# Redesigning a minibinder against a bacterial tyrosine phosphatase

The target is the low molecular weight phosphotyrosine protein phosphatase of Mageeibacillus indolicus, and the binder is an 88-residue helical miniprotein. Every structure and outcome here comes from computation on the modelled interface, and none from experiment.

Target sequence: MKIIFVCTGNTCRSPMATALFRQAVNEAGRTDIEVSGAGLAAFEGQAAADAAIRIMREDYGLDLTDHRAKNLTVDMCSEADYIFTMTESQADALRRYLPIKVKAEITSLGKFCQGKDCDIADPYGGDDKVYRAVAGELKQLVTVALTKI

Starting binder: QSILEKYEKKFAKLKKELVAVKKIGNKKERKELLKELYEKAIRLVFQVYSEARRAEDDDDGDEEVEELEELAEQLKEFLDYIEELLSQ

Predicted structure:
Amino acid sequence: MKIIFVCTGNTCRSPMATALFRQAVNEAGRTDIEVSGAGLAAFEGQAAADAAIRIMREDYGLDLTDHRAKNLTVDMCSEADYIFTMTESQADALRRYLPIKVKAEITSLGKFCQGKDCDIADPYGGDDKVYRAVAGELKQLVTVALTKI
Amino acid sequence: QSILEKYEKKFAKLKKELVAVKKIGNKKERKELLKELYEKAIRLVFQVYSEARRAEDDDDGDEEVEELEELAEQLKEFLDYIEELLSQ
Repeated sequence: MKIIFVCTGNTCRSPMATALFRQAVNEAGRTDIEVSGAGLAAFEGQAAADAAIRIMREDYGLDLTDHRAKNLTVDMCSEADYIFTMTESQADALRRYLPIKVKAEITSLGKFCQGKDCDIADPYGGDDKVYRAVAGELKQLVTVALTKI
Repeated sequence: QSILEKYEKKFAKLKKELVAVKKIGNKKERKELLKELYEKAIRLVFQVYSEARRAEDDDDGDEEVEELEELAEQLKEFLDYIEELLSQ
């Protein structure tokens, strides 16, 4: 089973979601789930935001220093079983512009977990308090997502 | 100068690439280059879409949003055309 977390730049929300979900998968003993992240409009090779690296290390013991941003590709989408976006508008864009051959369930993470639009705010330009809040929200949501797949 | 002009230039480049790719006689080579062009167009439409969403947050952004959304629709038509060529 292949899962992709998608945000705009692949430097803040999707790297944090990917790491948190992978931690939950490992803790649940699931060996059948592969997790990755990508951006809709990433600068390829860009590192994760400094605050994301710091918060993930401090609060979760997760190391993002080797993360390099990449764009979502058609091949990644074709292989995925789930594509979780950070906002519903991003999910709508994927549904509109991707080829119809995509087997994946495309949805925002908030809607998948809570049954209603619950967009995950972009922490870009924020301080550690903003990043910590977003990471906590992502932790809760990815934990719920794991129980539903 | 403007974000819209930047994306219009990128789209114009993709359209020129398509003209060149269609002239390639080797079918296998043409198909591979069409796939590469499709990937470039996908990234561009997501860039244009993302900028339109940013422009919606600006009080003065209504004209820019409309222009970016129109460009996204032109890119959708371009993507559909490449898909048709790939199916042949």

The site combines helical target residues, including V74, D75, S89, Q90, A93, L94, R96 and Y97, with loop residues such as L40, A41, T73, L98 and P99. The binder meets it with its second and third helices. Each round makes one or more substitutions in the current lead, initially the starting binder, and is compared with it.

## Round 1: R53->M

The binder's R53, on helix 2, only grazes the target's S89. With methionine there, the design ranks worse. M53 rests more fully against S89, but the positive charge is gone, and that may matter with the target's acidic D92 nearby.

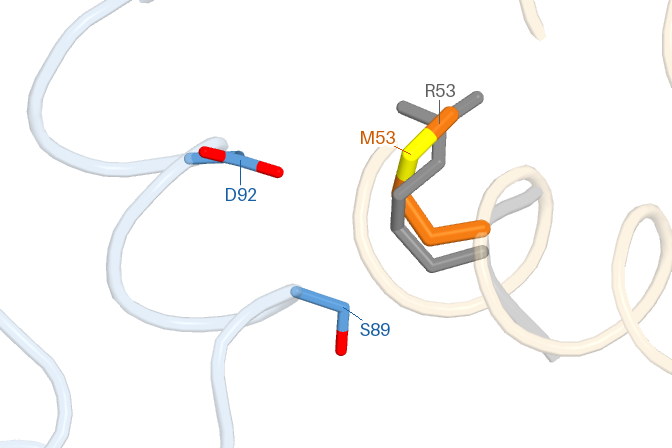
R53->M beside the target's S89 and D92, with the old side chain in gray, the new one in orange and target residues in blue. Dashes in these pictures mark polar contacts in a single prediction; only those that persist from model to model count as bonds in the text.

## Round 2: E39->F/E73->N

Two binder glutamates change: E39 on helix 2 lies against the target's V74, and E73 on helix 3 forms a salt bridge with the target's R96. The pair ranks far worse, and the binder can no longer be placed reliably. Asparagine cannot form that salt bridge, but this round cannot apportion the blame.

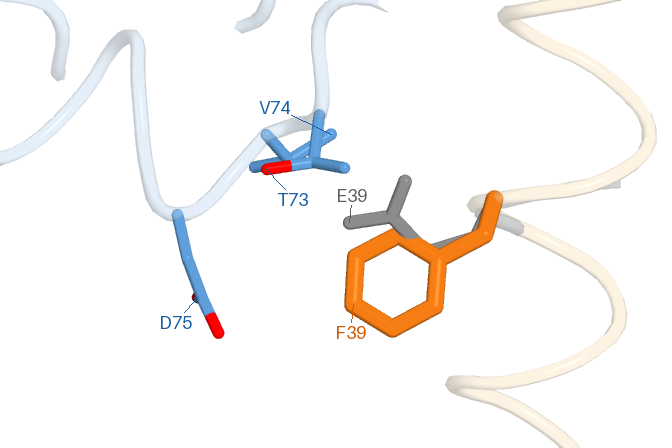
E39->F with the target's T73, V74 and D75.

## Round 3: Y49->R/E73->M

The binder's Y49, on helix 2, contacts the target's S89 and A93 and hydrogen-bonds to the S89 backbone. It changes along with E73, the partner of the target's R96. This variant ranks far worse, with no dependable binding mode. Losing an acid and adding a base near a target arginine could both hurt.

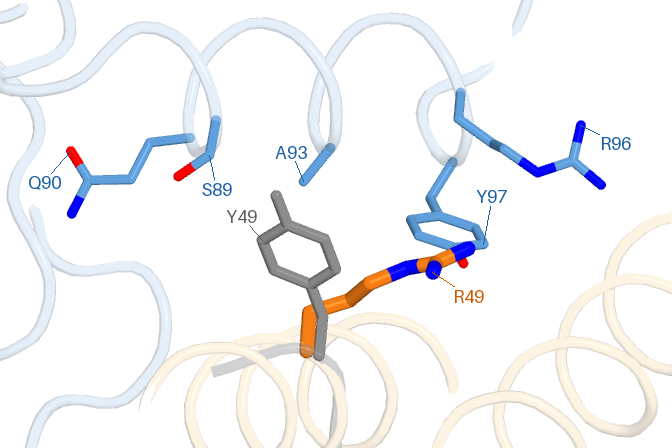
Y49->R with the target's S89, Q90, A93, R96 and Y97.

## Round 4: K76->F

On binder helix 3, K76 lies against the target's Y97. Phenylalanine ranks far worse and leaves the complex uncertain. Two aromatic rings can pair well, but perhaps this spot needs a flexible chain that can follow the tyrosine while keeping its tip in water.

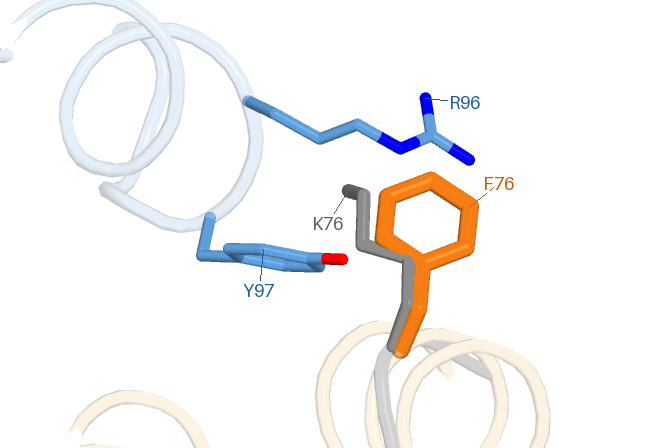
K76->F beside the target's R96 and Y97.

## Round 5: Q47->E

The binder's Q47, on helix 2, makes glancing contact with the target's A41. Swapping its amide for an acid ranks far worse, and no clear placement emerges. The shape hardly changes, so the charge is the likely cause, although so light a contact does not explain so large an effect.

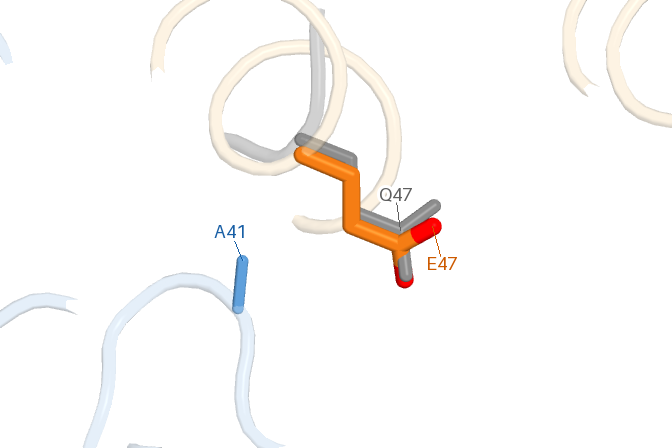
Q47->E next to the target's A41.

## Round 6: V45->E

V45, on binder helix 2, sits against the target's Y97. The glutamate variant ranks far worse and fails to settle on the target. A carboxylate probably pays heavily for shedding its water in a place where valine offers the ring a nonpolar surface.

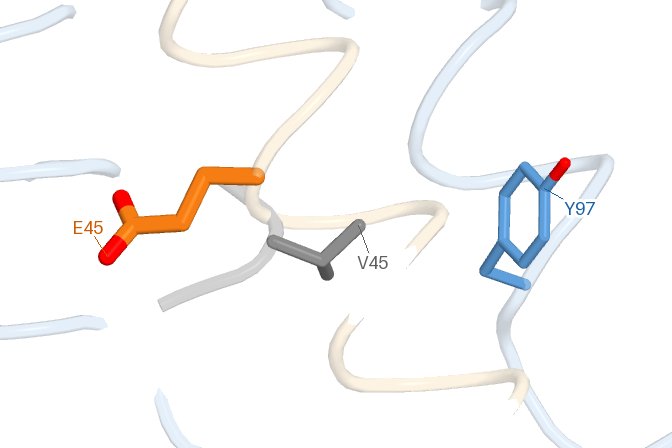
V45->E next to the target's Y97.

## Round 7: E73->N

This time the binder's E73, which pairs with the target's R96, changes alone. The design ranks worse, and its placement is unreliable. Shorter and uncharged, asparagine presumably cannot replace the salt bridge. The drop is smaller than in round 2, suggesting that E39->F contributed there.

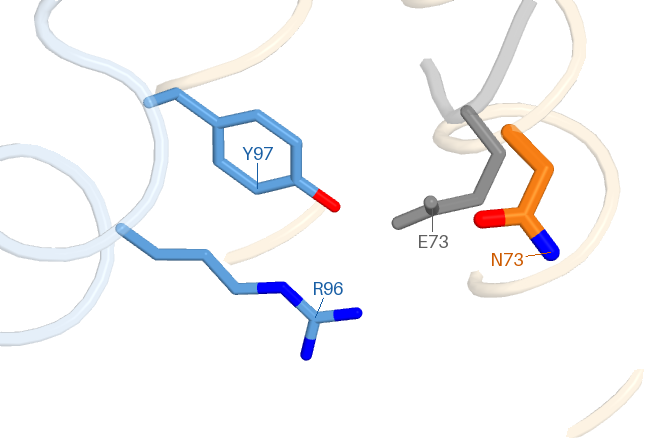
E73->N with the target's R96 and Y97.

## Round 8: Y49->S/E73->M

Serine replaces the binder ring that meets the target's S89 and A93, while methionine replaces the acid facing the target's R96. The result ranks far worse, without a trustworthy model of the complex. Lost ring surface and lost charge are both plausible causes, and neither is isolated.

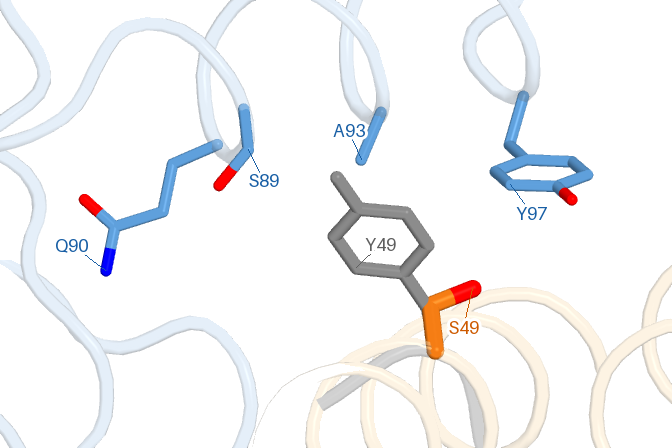
Y49->S with the target's S89, Q90, A93 and Y97.

## Round 9: A72->T

The binder's A72, on helix 3, just reaches the target's Y97. Threonine ranks worse, even though it makes fuller contact with that ring. Its branched side chain suits a helix less well than alanine and may also crowd the tyrosine.

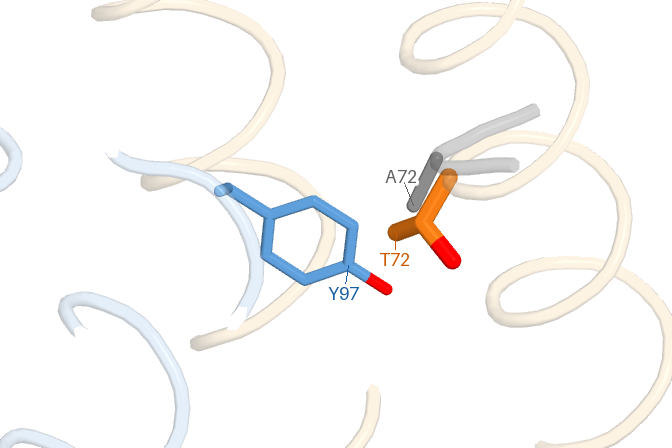
A72->T beside the target's Y97.

## Round 10: E39->F

Here the only change is at the binder's E39, which rests on the target's V74. Phenylalanine ranks far worse and yields no convincing complex, so this half of round 2 is damaging by itself. Although valine is a hydrophobic neighbor, the position may call for a polar group.

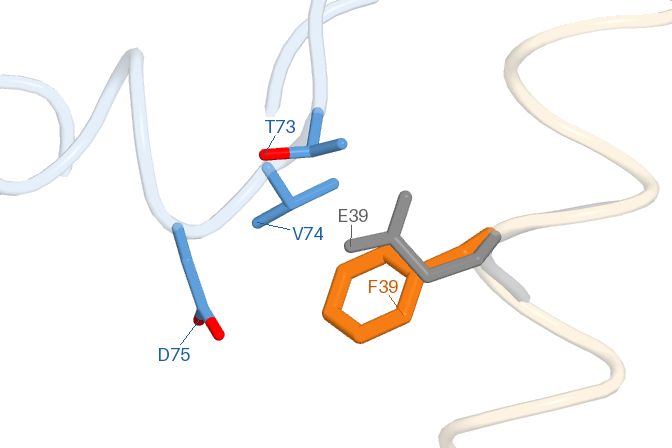
E39->F against the target's T73, V74 and D75.

## Round 11: E39->K

Lysine now takes the same binder position, beside the target's V74 and near its D75. This also ranks far worse, with the binding mode unresolved. A positive charge might seem a match for D75, yet both replacements fail. Neither can accept a hydrogen bond as glutamate can, which may be the common cause.

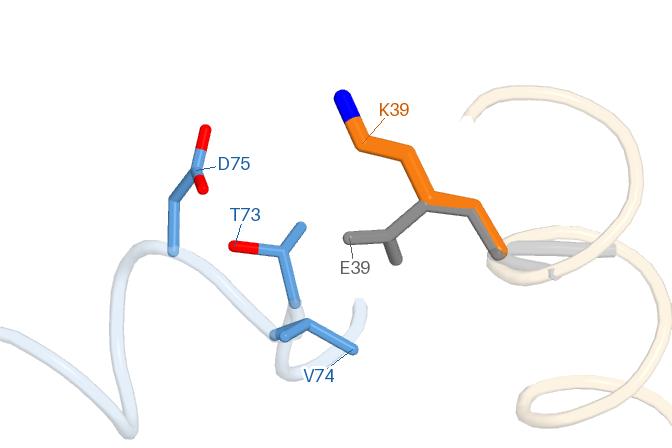
E39->K against the target's T73, V74 and D75.

## Round 12: R53->A

The binder's R53, in light contact with the target's S89, is trimmed to alanine. The design ranks worse, though A53 still brushes S89. Methionine adds contact, alanine keeps it light and both lose ground, which points to arginine's charged tip as the useful part.

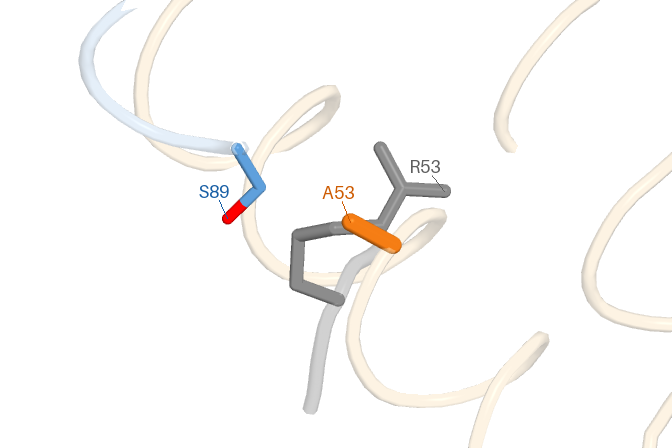
R53->A beside the target's S89.

## Round 13: Y49->W

Tryptophan replaces the binder's Y49, which touches the target's S89 and A93 and hydrogen-bonds to the S89 backbone. It ranks far better and becomes the current lead.

The hydrogen bond disappears, but W49 keeps both neighbors and also reaches the target's L40, Q90 and Y97. The broader ring appears to bridge the L40 loop and the adjacent helix, covering surface that is worth more than the lost bond.

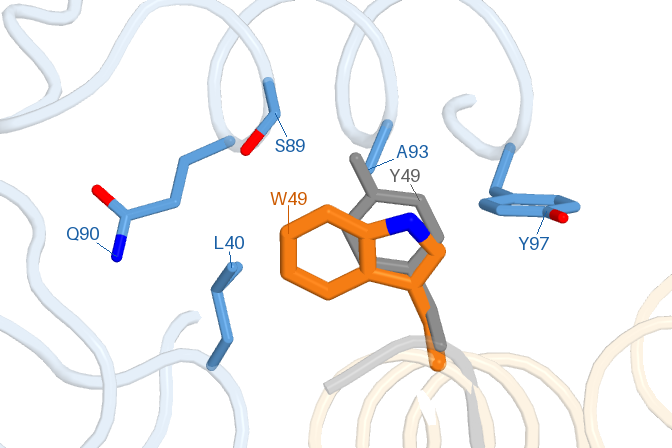
Y49->W among the target's L40, S89, Q90, A93 and Y97.

## Round 14: I42->V/V45->Y

On binder helix 2, I42 skims the target's V74 and Y97, while V45 sits against Y97. Changing both ranks far worse, and the model loses any reliable placement. Valine may leave a gap at 42, or tyrosine may be too large at 45; the two cannot be separated.

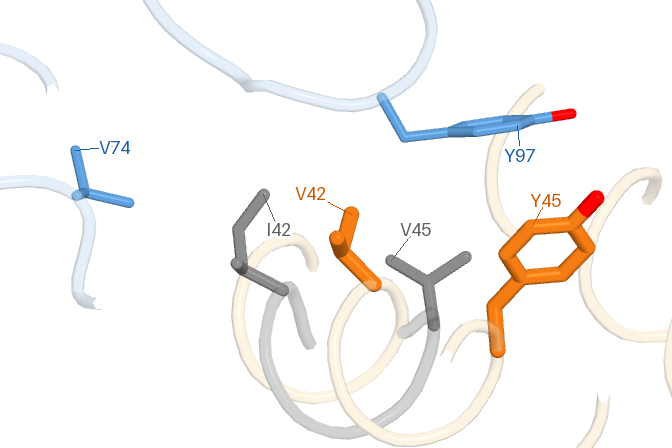
I42->V/V45->Y with the target's V74 and Y97.

## Round 15: I42->F/L79->N

The binder's I42 lightly touches the target's V74 and Y97, and L79 on helix 3 only brushes Y97. This pair ranks better and joins W49 in the current lead.

F42 nestles among the target's T73, V74, L94, Y97, L98 and P99, while N79 grazes P99. The binder's E39 also gains a hydrogen bond to the backbone of the target's D75. Filling that largely hydrophobic patch is an appealing explanation, but neither substitution is tested alone, so the credit belongs to the pair.

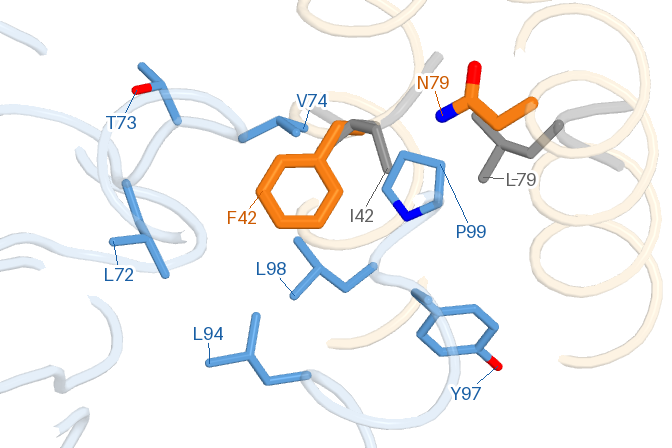
I42->F/L79->N with the target's L72, T73, V74, L94, Y97, L98 and P99.

## Round 16: F46->M

The binder's F46, on helix 2, contacts the target's L40, A93, L94 and Y97. Methionine ranks better and is carried forward.

M46 retains only L40 and Y97, but its neighbors adjust. The binder's Y38 now meets the target's I100 and its Q47 settles against the target's A41, while F42 lets go of the target's P99. With large rings now at binder positions 42 and 49, a flexible hydrophobic chain between them may let the helix seat more comfortably.

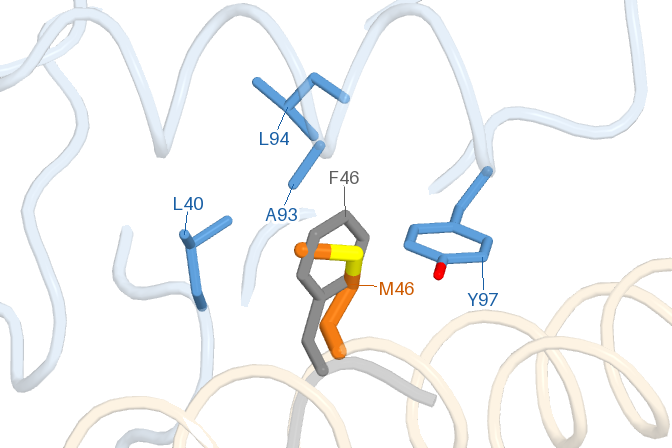
F46->M among the target's L40, A93, L94 and Y97.

## Round 17: K6->R/S50->V

The binder's K6, on helix 1, has no lasting contact with the target, while S50 on helix 2 skims the target's T8, L40 and A41. The variant ranks about the same, so the current lead stays. R6 remains out of contact, and V50 sits more snugly against T8 and A41 without any evident benefit.

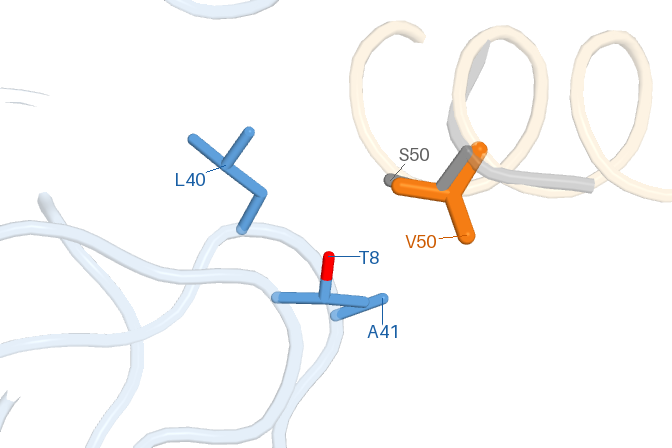
S50->V near the target's T8, L40 and A41.

## Round 18: S50->V

Alone, the same substitution tests the binder's light touch on the target's T8, L40 and A41. The ranking is essentially unchanged, and valine is not kept. V50 again meets T8 and A41, but the binder's Q47 loses its contact with A41, so the gain may simply be offset.

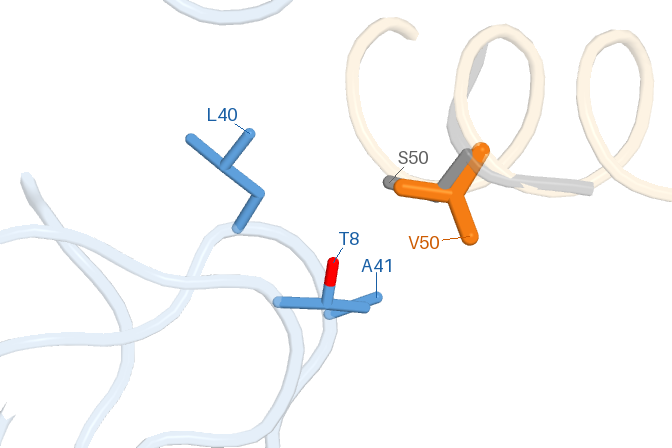
S50->V on its own, with the target's T8, L40 and A41.

## Round 19: L33->A

L33, on binder helix 2, makes no consistent contact with the target. Alanine ranks level with the current lead and is not adopted. It makes no steady contact either, which fits a position outside the interface.

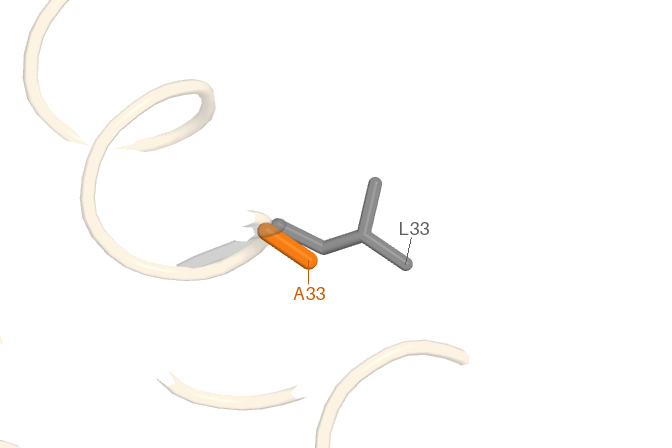
L33->A, with no target residue close enough to be drawn.

## The resulting design

The best design is the lead from round 16, carrying I42->F/F46->M/Y49->W/L79->N. It ranks far better than the starting binder, and its interface is predicted with confidence.

Final binder: QSILEKYEKKFAKLKKELVAVKKIGNKKERKELLKELYEKAFRLVMQVWSEARRAEDDDDGDEEVEELEELAEQLKEFNDYIEELLSQ

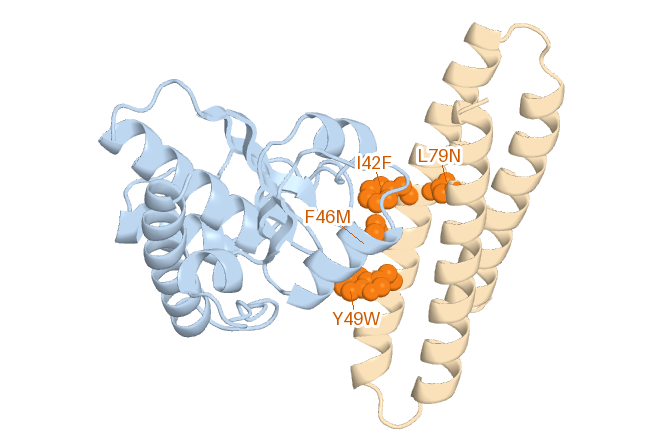
The final complex, with the target in pale blue, the binder in pale orange and the substituted side chains as orange spheres.

## What this target wants

The predictions favor a hydrophobic stripe along binder helix 2, built around the target's Y97. Tryptophan at 49 spans from the target's L40 to its S89–Y97 helix. Phenylalanine at 42, introduced with asparagine at 79, fills the patch around the target's V74, L94 and L98. Between those rings, methionine is preferred at 46, with a compact valine at 45. The binder's Y38 extends the stripe to the target's P99 and I100.

Around that stripe, the models favor keeping the binder's polar residues. E73 forms a salt bridge with the target's R96 and a hydrogen bond to its Y97, and K76 lies along both. E39 hydrogen-bonds to the backbone of the target's V74 and D75 despite the like charge on D75. Position 47 prefers neutral glutamine, and 53 prefers arginine.

The changes to avoid, by these predictions, are acids at binder positions 45 and 47, phenylalanine at 39 or 76, lysine at 39, threonine in place of the small A72, and loss of the charge at 53 or 73. Extra contact at the edges, as tried at 50, 53 and 72, brings no predicted gain.